Side-chain choices for a minibinder against PurQ

The surface this minibinder covers on bacterial PurQ, a subunit of phosphoribosylformylglycinamidine synthase, combines exposed strand backbone, loop phenylalanines and several basic side chains. All structures here are computed, and every change in binding is a model's prediction rather than a measurement.

Target sequence: MKFGVVVFPGSNCDRDMVDALTGLGYQVDTIWHKDSSLAGFSPEEDCIVLPGGFSFGDYLRCGSIARFSPVMIAITEFARQGGRVLGICNGFQILCESGLLPGVLLQNTNVKFICKNAWIKSERSGVVYKIPIAHGEGQYYIDTDGLEELRRDGQVLYRYCNEAGEVRPEFAPNGSLDGIAGICNKEGNVVGMMPHPERASSVFLKNEDGVGILEELFELVAKP

Starting binder: MSPKERVIELLYQLQDEIRKEKTDFQRAIDLLLQMKQIVKENGGFSDDVKLQIVWSIEKAKQGKMETDEGVIQQIKKEILDQIEQMLDDLQ

This is the structural model for those sequences.
């Protein structure tokens, strides 16, 4: 399995993601956001990663401009063919804006840029992780029928919690509906989350939980 | 001055710099690096303060290279929000 990490101009998290994936022993190529082809990536075997940390021009309106880039047209077709796609922070926002994931990401309830460590619980493993968040538009929202479908179809992957793994509204720093921190589509091949596991393993922070989440996510998307 | 009081003073200097119409992002970086050094050399700082300093350094570096005024204003807001969070933690 090979990973393609998309590079948008001014993104900082693409390098952190490349380093994290390479450190886990995966083959990683970078993809320029103006590329119109994913030649060299197989929808049957490979994964495309949309990192966060975008600057001007490519996400001035929180993913709107990025979704029209030639690479997003190619990624949409790749995902339709069952190709694996992972979006982190801005990447999650782009996946929602492009219709590849349900729901939307709204401004945080306190209208502030939030940067802190947050506890999240894996809904599939029950493991509680401590992972950095850094966003101004991290409040996940979907209507009542959509939330019921996410729950019924097992599409909620991560939820904000306390250190003990208890999920309550006050533990979602951004106000996300049902504490949702990460989801997948119905087919399970497209995954999005707001926390930054690639940032947790940095030399200064030395947080091994970031590696744990990345391994869990890659097992999830690596298995059809 | 205690290490905590020194960081608080640097945060107010950073806040004043970011609030200028034309922010000197190199000065912002320099203030943040001084905070980082103090935090590295001393105990009593939370992991969140450490994360916020690192993220703010990266944002200030982005602001230094940025030419779009709308993006610059968003970067400044993000840094100001970080300053507020750090001050709330330390005070």
């Amino acid at each position: 399995m090979k990973f393609g990490v998309v590079v948008f101009p001014g993104s900082n998290c693409d390098r952190d993601m490349v380093d994290a994936l390479t450190g886990l022993g995966y083959q990683v190529d970078t993809i320029w956001h103006k590329d119109s082809s994913l030649a060299g990536f197989s929808p049957e075997e490979d994964c495309i990663v949309l990192p966060g940390g975008f600057s001007f021009g490519d996400y001035l309106r929180c993913g709107s401009i990025a979704r029209f880039s030639p690479v997003m047209i190619a990624i949409t077709e790749f995902a339709r063919q069952g190709g694996r796609v992972l979006g982190i922070c801005n990447g999650f926002q782009i996946l929602c804006e492009s219709g590849l994931l349900p729901g939307v990401l709204l401004q945080n309830t306190n209208v502030k840029f939030i940067c802190k460590n947050a506890w999240i619980k894996s809904e599939r493993s029950g493991v509680v992780y401590k992972i950095p968040i850094a966003h101004g538009e991290g409040q996940y929202y979907i209507d009542t029928d959509g939330l019921e479908e996410l729950r019924r179809d097992g599409q909620v992957l991560y939820r904000y919690c306390n250190e003990a793994g208890e999920v309550r509204p006050e533990f979602a720093p951004n106000g996300s509906l049902d504490g949702i921190a990460g989801i997948c589509n119905k087919e399970g091949n497209v995954v999005g989350m707001m926390p930054h596991p690639e940032r947790a393993s940095s030399v200064f922070l030395k947080n091994e939980d970031g590696v744990g989440i990345l391994e869990e996510l890659f097992e999830l998307v690596a298995k059809p | 001055m205690s290490p905590k009081e020194r960081v608080i003073e640097l945060l107010y200097q950073l806040q004043d710099e970011i609030r200028k119409e034309k922010t000197d992002f190199q000065r912002a970086i320099d203030l943040l690096l001084q905070m980082k050094q103090i935090v590295k050399e001393n105990g009593g700082f939370s992991d969140d303060v450490k994360l916020q300093i690192v993220w703010s350094i990266e944002k200030a570096k982005q602001g230094k290279m940025e030419t779009d005024e709308g993006v610059i204003q968003q970067i400044k807001k993000e840094i100001l929000d970080q300053i507020e969070q750090m001050l709330d933690d330390l005070q």

At the start, the binder's third helix lays L51 and W55 around target C115, while its fourth helix runs along target V111 to C115. Binder K36, K50 and V54 rest against target F204. Each candidate is made from, and compared with, the incumbent, meaning the best design so far.

1. The predicted outcome of K36Q, K77L, Q82R and Q85L together is a large loss of target engagement. In the incumbent, binder K36 touches target F204, K77 hydrogen-bonds to the backbone of target V111, and both glutamines bond to that of target F113. Leucine side chains cannot make such bonds, but the candidate has no reliable pose and no single mutation can be blamed.

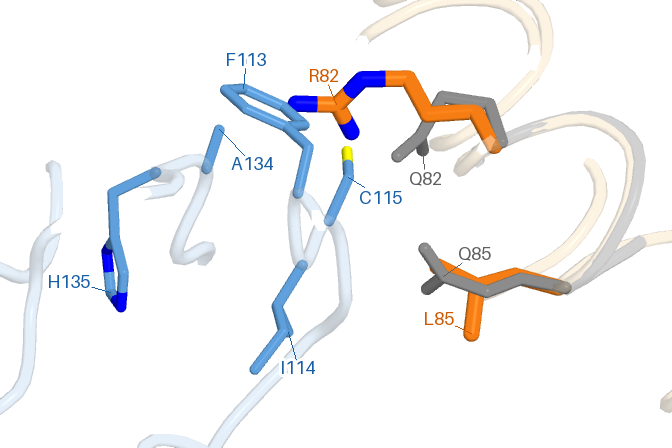
Q82R and Q85L, overlaid on the earlier pose near target F113 and C115, with old side chains gray, new ones orange and target residues blue. In every panel, a dashed line is a polar contact in that particular model; the text follows the consensus of the predictions, so the two can differ.

2. Relative to the incumbent, Q52L, W55K, Q62H and E78Y are predicted to strongly disfavor complex formation. Binder Q52 originally bonds to the backbone of target C115, W55 lies against target F113, C115, A134 and R199, E78 meets target F113, and Q62 only grazes the surface. Losing a backbone bond or putting lysine beside arginine could hurt, though the model cannot place this candidate with confidence.

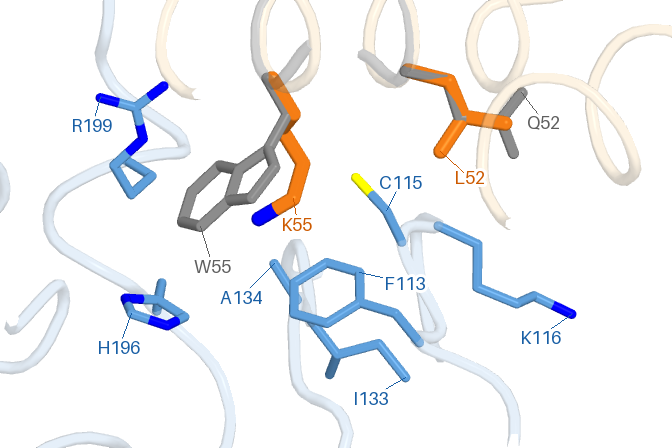
W55K and Q52L, overlaid on the earlier pose near target C115, A134 and R199.

3. K50W, W55Y, E66Y and Q82F in the model: a probable wash. Binder Y55 keeps much of the tryptophan's packing and hydrogen-bonds to target R199, while F82 contacts target F113 and C115 without the glutamine's backbone bond. Binder Y66 brushes target S55, and binder positions 36, 50 and 54 lose hold of target F204. Gains and losses may be cancelling.

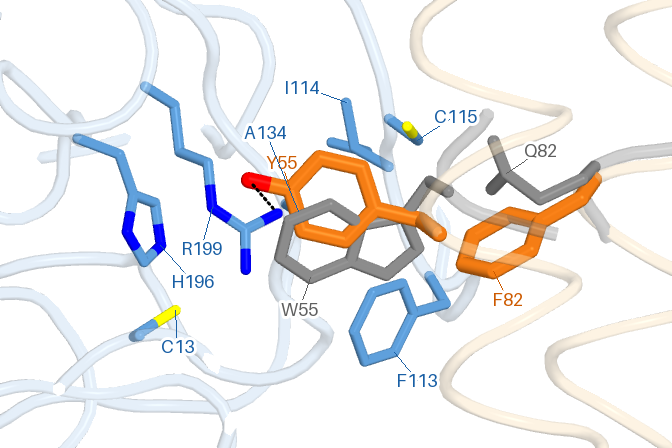
W55Y and Q82F with target F113, C115, A134 and R199.

4. The computed result of Q85K alone is a large loss. Binder Q85 hydrogen-bonds to the backbone of target F113, and the lysine version has no trustworthy pose. An amide can both donate and accept hydrogen bonds, so a longer, donor-only cation plausibly suits this backbone poorly.

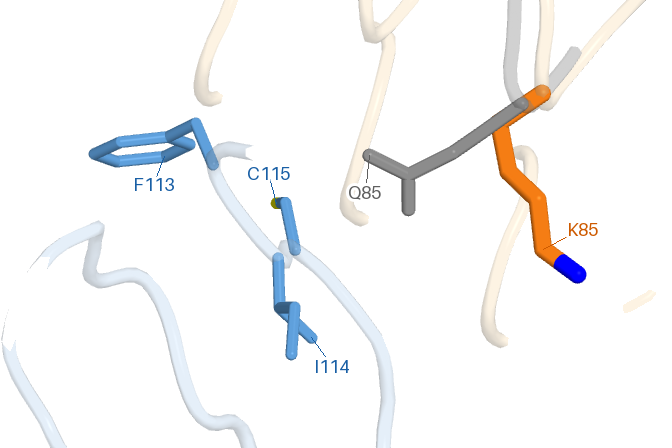
Q85K with target F113, I114 and C115.

5. E58H seems, in the prediction, to weigh heavily against complex formation. Binder E58 only just reaches target N12 and R199, and the candidate's placement is too uncertain to read. Trading a negative charge for a bulky ring beside the arginine may be the problem.

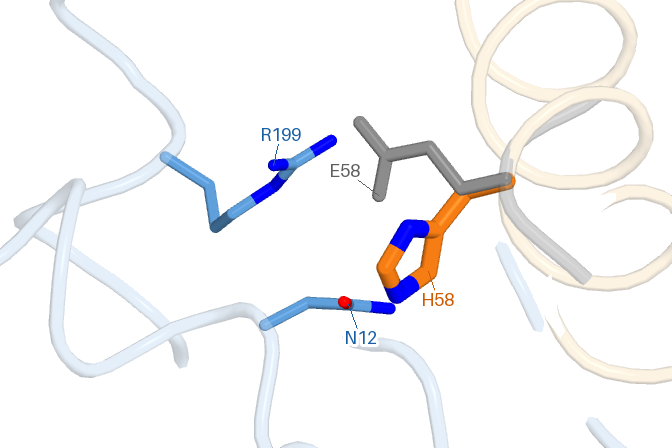
E58H, overlaid on the earlier pose beside target N12 and R199.

6. E58D for modelled binding: a probable improvement. Where glutamate makes only glancing contact, binder D58 hydrogen-bonds to target N12 and forms a salt bridge with target R199. The charge is unchanged, so the shorter side chain apparently positions it better. This candidate becomes the incumbent.

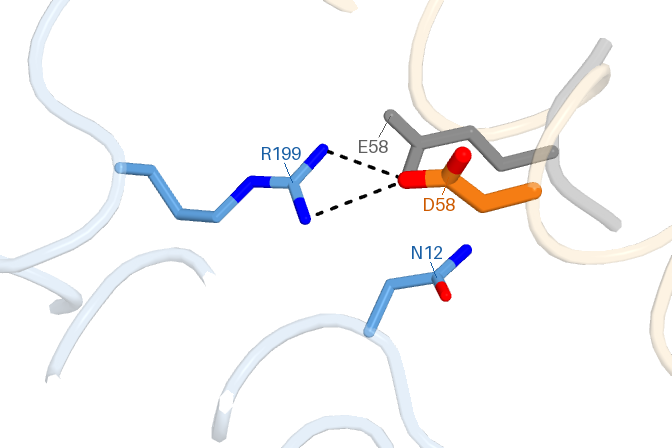
E58D with target N12 and R199.

7. The expected effect of W55E, K59L, Q74I and E78Y on engagement is an improvement. Binder E55 gives up some of the tryptophan's broad packing but stays against target C115 and A134 and pairs with target R199. L59 reaches target F113, where the lysine only skimmed target G53 and F54. Y78 keeps target F113 and adds G136, while I74 loses the glutamine's contact with target F56. The credit cannot be divided, and all four mutations carry forward.

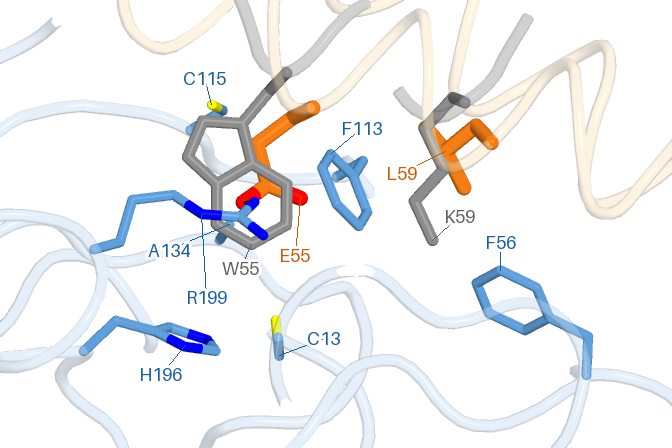
W55E and K59L with target F56, F113, C115 and R199.

8. Against the new incumbent, E55F is predicted to leave complex formation about the same. The ring still touches target C115, A134 and R199, but the salt bridge goes, as does binder L51's contact with that arginine. Aromatic packing may substitute for charge pairing here. The binder keeps E55.

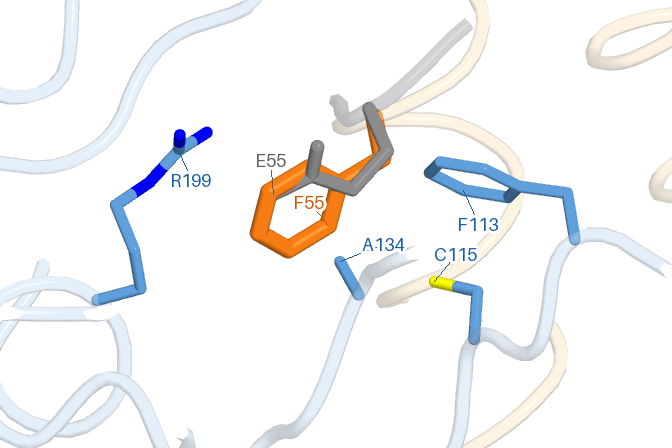
E55F with target F113, C115, A134 and R199.

9. D81I, as computed: a probable impairment, and a large one. Binder D81 forms a salt bridge with target K112 and a hydrogen bond to the F113 backbone, whereas isoleucine hardly reaches F113. Binder K77, E84 and Q85 also lose their polar contacts, suggesting that the aspartate holds this stretch of helix 4 against the target loop.

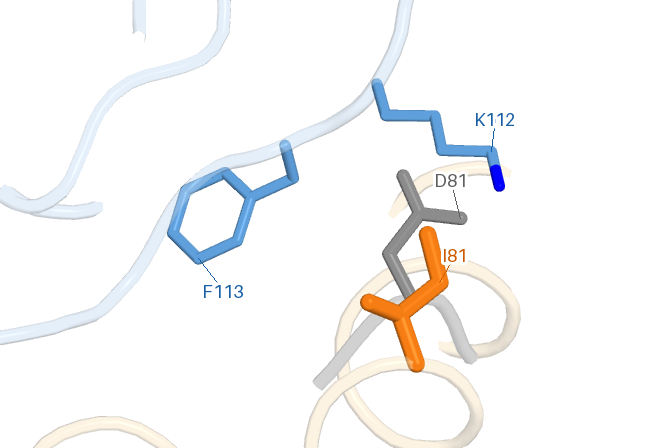
D81I with target K112 and F113.

10. The predicted outcome of Q82I is a large gain in engagement. In this incumbent, binder Q82 sits against target F113 and C115 without the backbone bond it has in the starting design. Isoleucine touches the same pair, and its branched hydrocarbon probably suits them better than an amide does. Binder V71 also gains contact with target L60, and binder Q85 adds a bond to the target C115 backbone. Q82I carries forward.

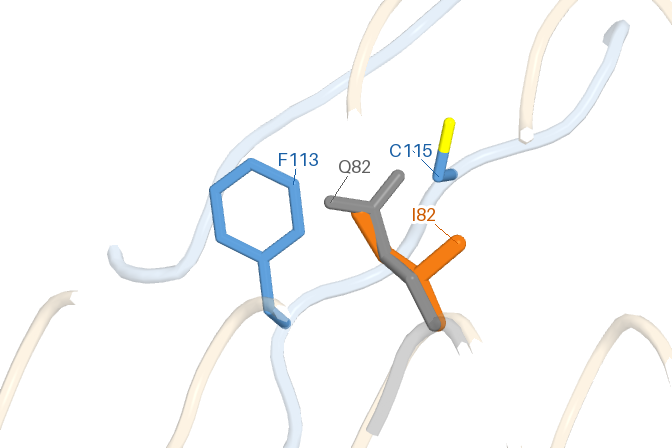
Q82I with target F113 and C115.

11. Compared with that design, L51D appears in the model to disfavor the complex. Binder L51 nestles among target C115, K116, P132, R199 and L205. Aspartate exchanges this for a hydrogen bond to target N117, and binder D58 loses its salt bridge to target R199. The site seems to need nonpolar bulk, and the leucine stays.

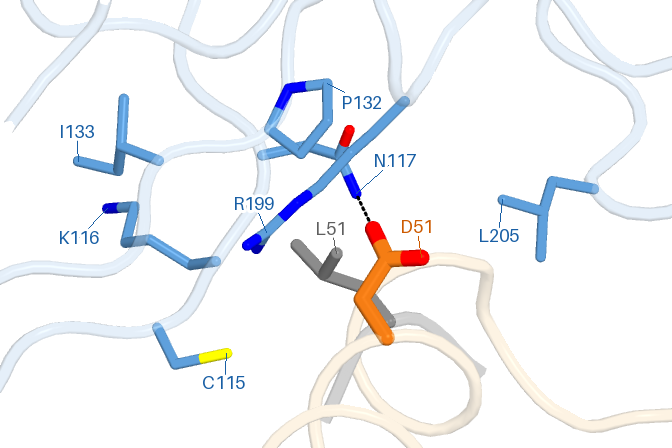
L51D with target C115, N117, P132, R199 and L205.

12. V49F for predicted binding: probably no difference. Neither side chain makes lasting contact with the target. Binder V39 and V54 pick up target F204 and L205 respectively, with no evident benefit, so the incumbent stands.

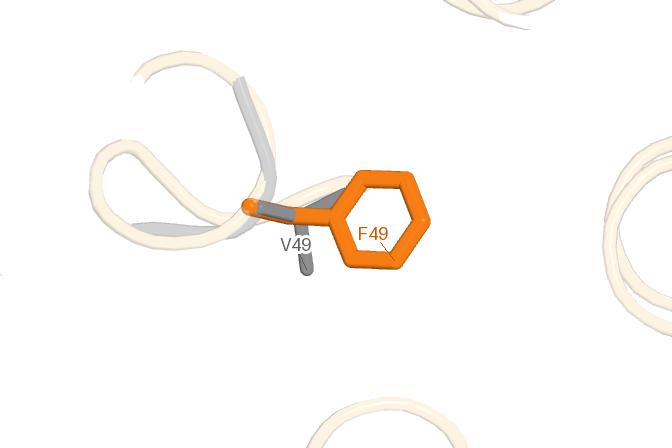
V49F, with no target residue near enough to draw.

13. The modelled result of I75V is essentially no change. Shortening this helix 4 side chain removes its contact with target F56, which therefore looks dispensable by itself. The mutation is not kept.

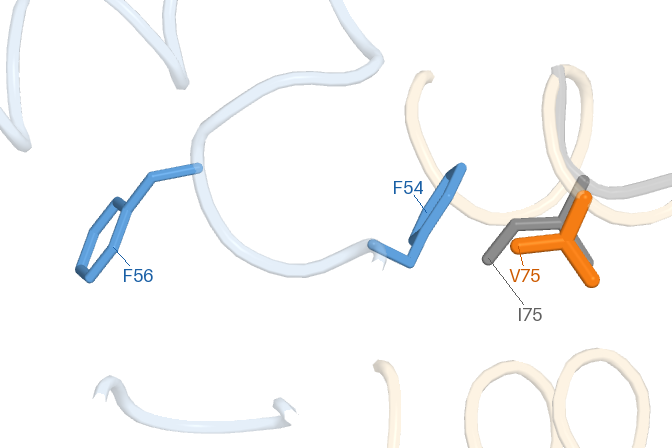
I75V with target F54 and F56.

14. E66D is expected to leave complex formation much as it is. From a binder loop, E66 bonds to the backbone of target G57 and pairs with target R61. The shorter aspartate merely grazes G57, and binder I75 loses target F56. These loop bonds may be worth little in competition with water. E66 remains.

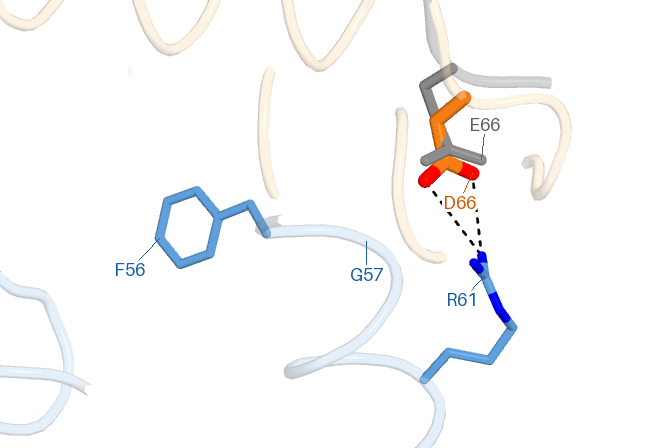
E66D with target F56, G57 and R61.

15. Y78G in the prediction: a probable wash. Binder Y78 lies against target F56 and F113, while glycine scarcely meets F113. Binder Q62, V71 and I75 also lose their packing around target F56 and L60. The contacts do not explain why this costs so little, and the incumbent keeps its tyrosine.

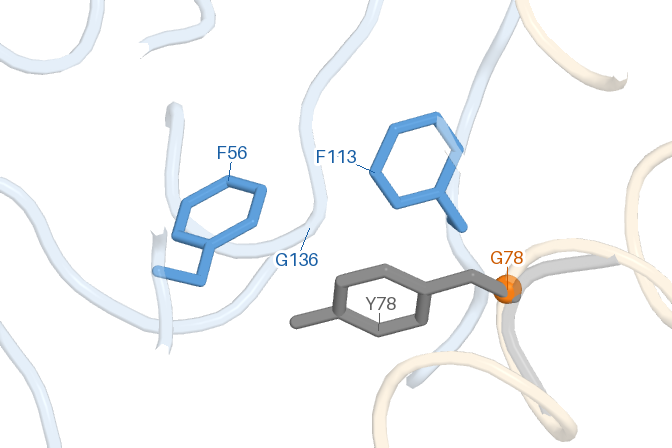
Y78G with target F56, F113 and G136.

16. The computed outcome of K50L is a large loss of engagement. Binder K50 leans on target F204, which leucine barely reaches, and binder L51 and V71 lose target L205 and L60 respectively. Lysine's long, flexible chain may fit better than a branched one. However, candidate 3 loses the same F204 contact with K50W, among other mutations, at no net cost, so that explanation is incomplete.

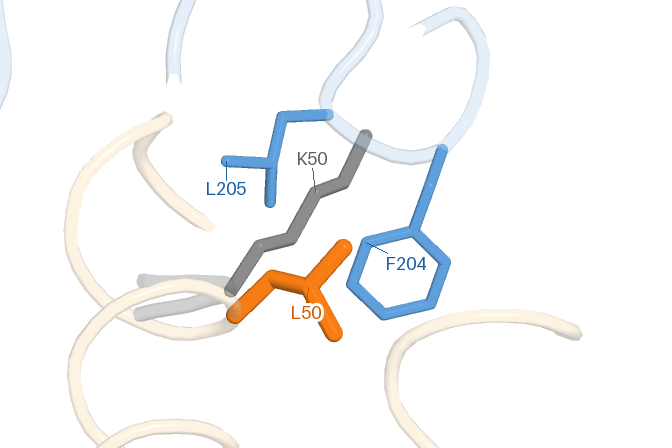
K50L with target F204 and L205.

17. Relative to the incumbent, K40I seems to leave predicted binding unaffected. On helix 2, isoleucine settles against target F204, which the lysine only brushes. Binder V39 and V71 gain target F204 and G57 respectively, but binder Q62 and I75 lose target F56, perhaps an even trade. The mutation is not kept.

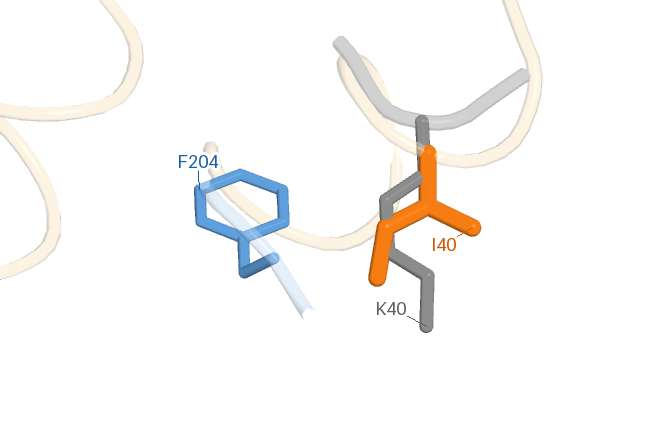
K40I with target F204.

The best design overall is candidate 10, which carries W55E, E58D, K59L, Q74I, E78Y and Q82I. Its predicted binding is far better than the starting design's, and its interface is modelled with confidence.

Final binder: MSPKERVIELLYQLQDEIRKEKTDFQRAIDLLLQMKQIVKENGGFSDDVKLQIVESIDLAKQGKMETDEGVIQIIKKYILDIIEQMLDDLQ

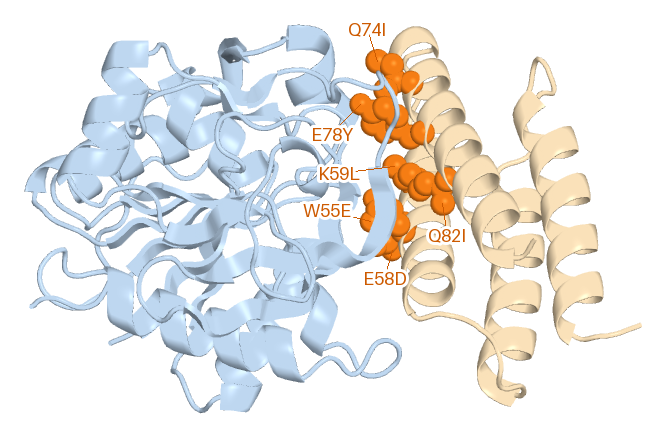
The whole final complex, with the target pale blue, the binder pale orange and side chains that differ from the start as orange spheres.

For this target, the predictions favor a binder that pairs polar anchors with nonpolar packing along target K112 to C115. On binder helix 4, that means aspartate at 81 for target K112 and the F113 backbone, glutamine at 85 for backbone hydrogen bonds, and isoleucine at 82 against target F113 and C115. On helix 3, they favor leucine at 51 near target P132 and L205, a short acid at 58 facing target R199, and lysine at 50 beside target F204. Binder position 55 accepts either an acid or an aromatic ring.

Contacts around target F56 to R61 look more negotiable, since binder positions 66, 75 and 78 each tolerate a smaller residue, and extra packing on target F204 brings no net predicted gain. The changes the predictions argue against are a nonpolar replacement for binder D81, lysine at 85, histidine at 58, an acid at 51 and leucine at 50.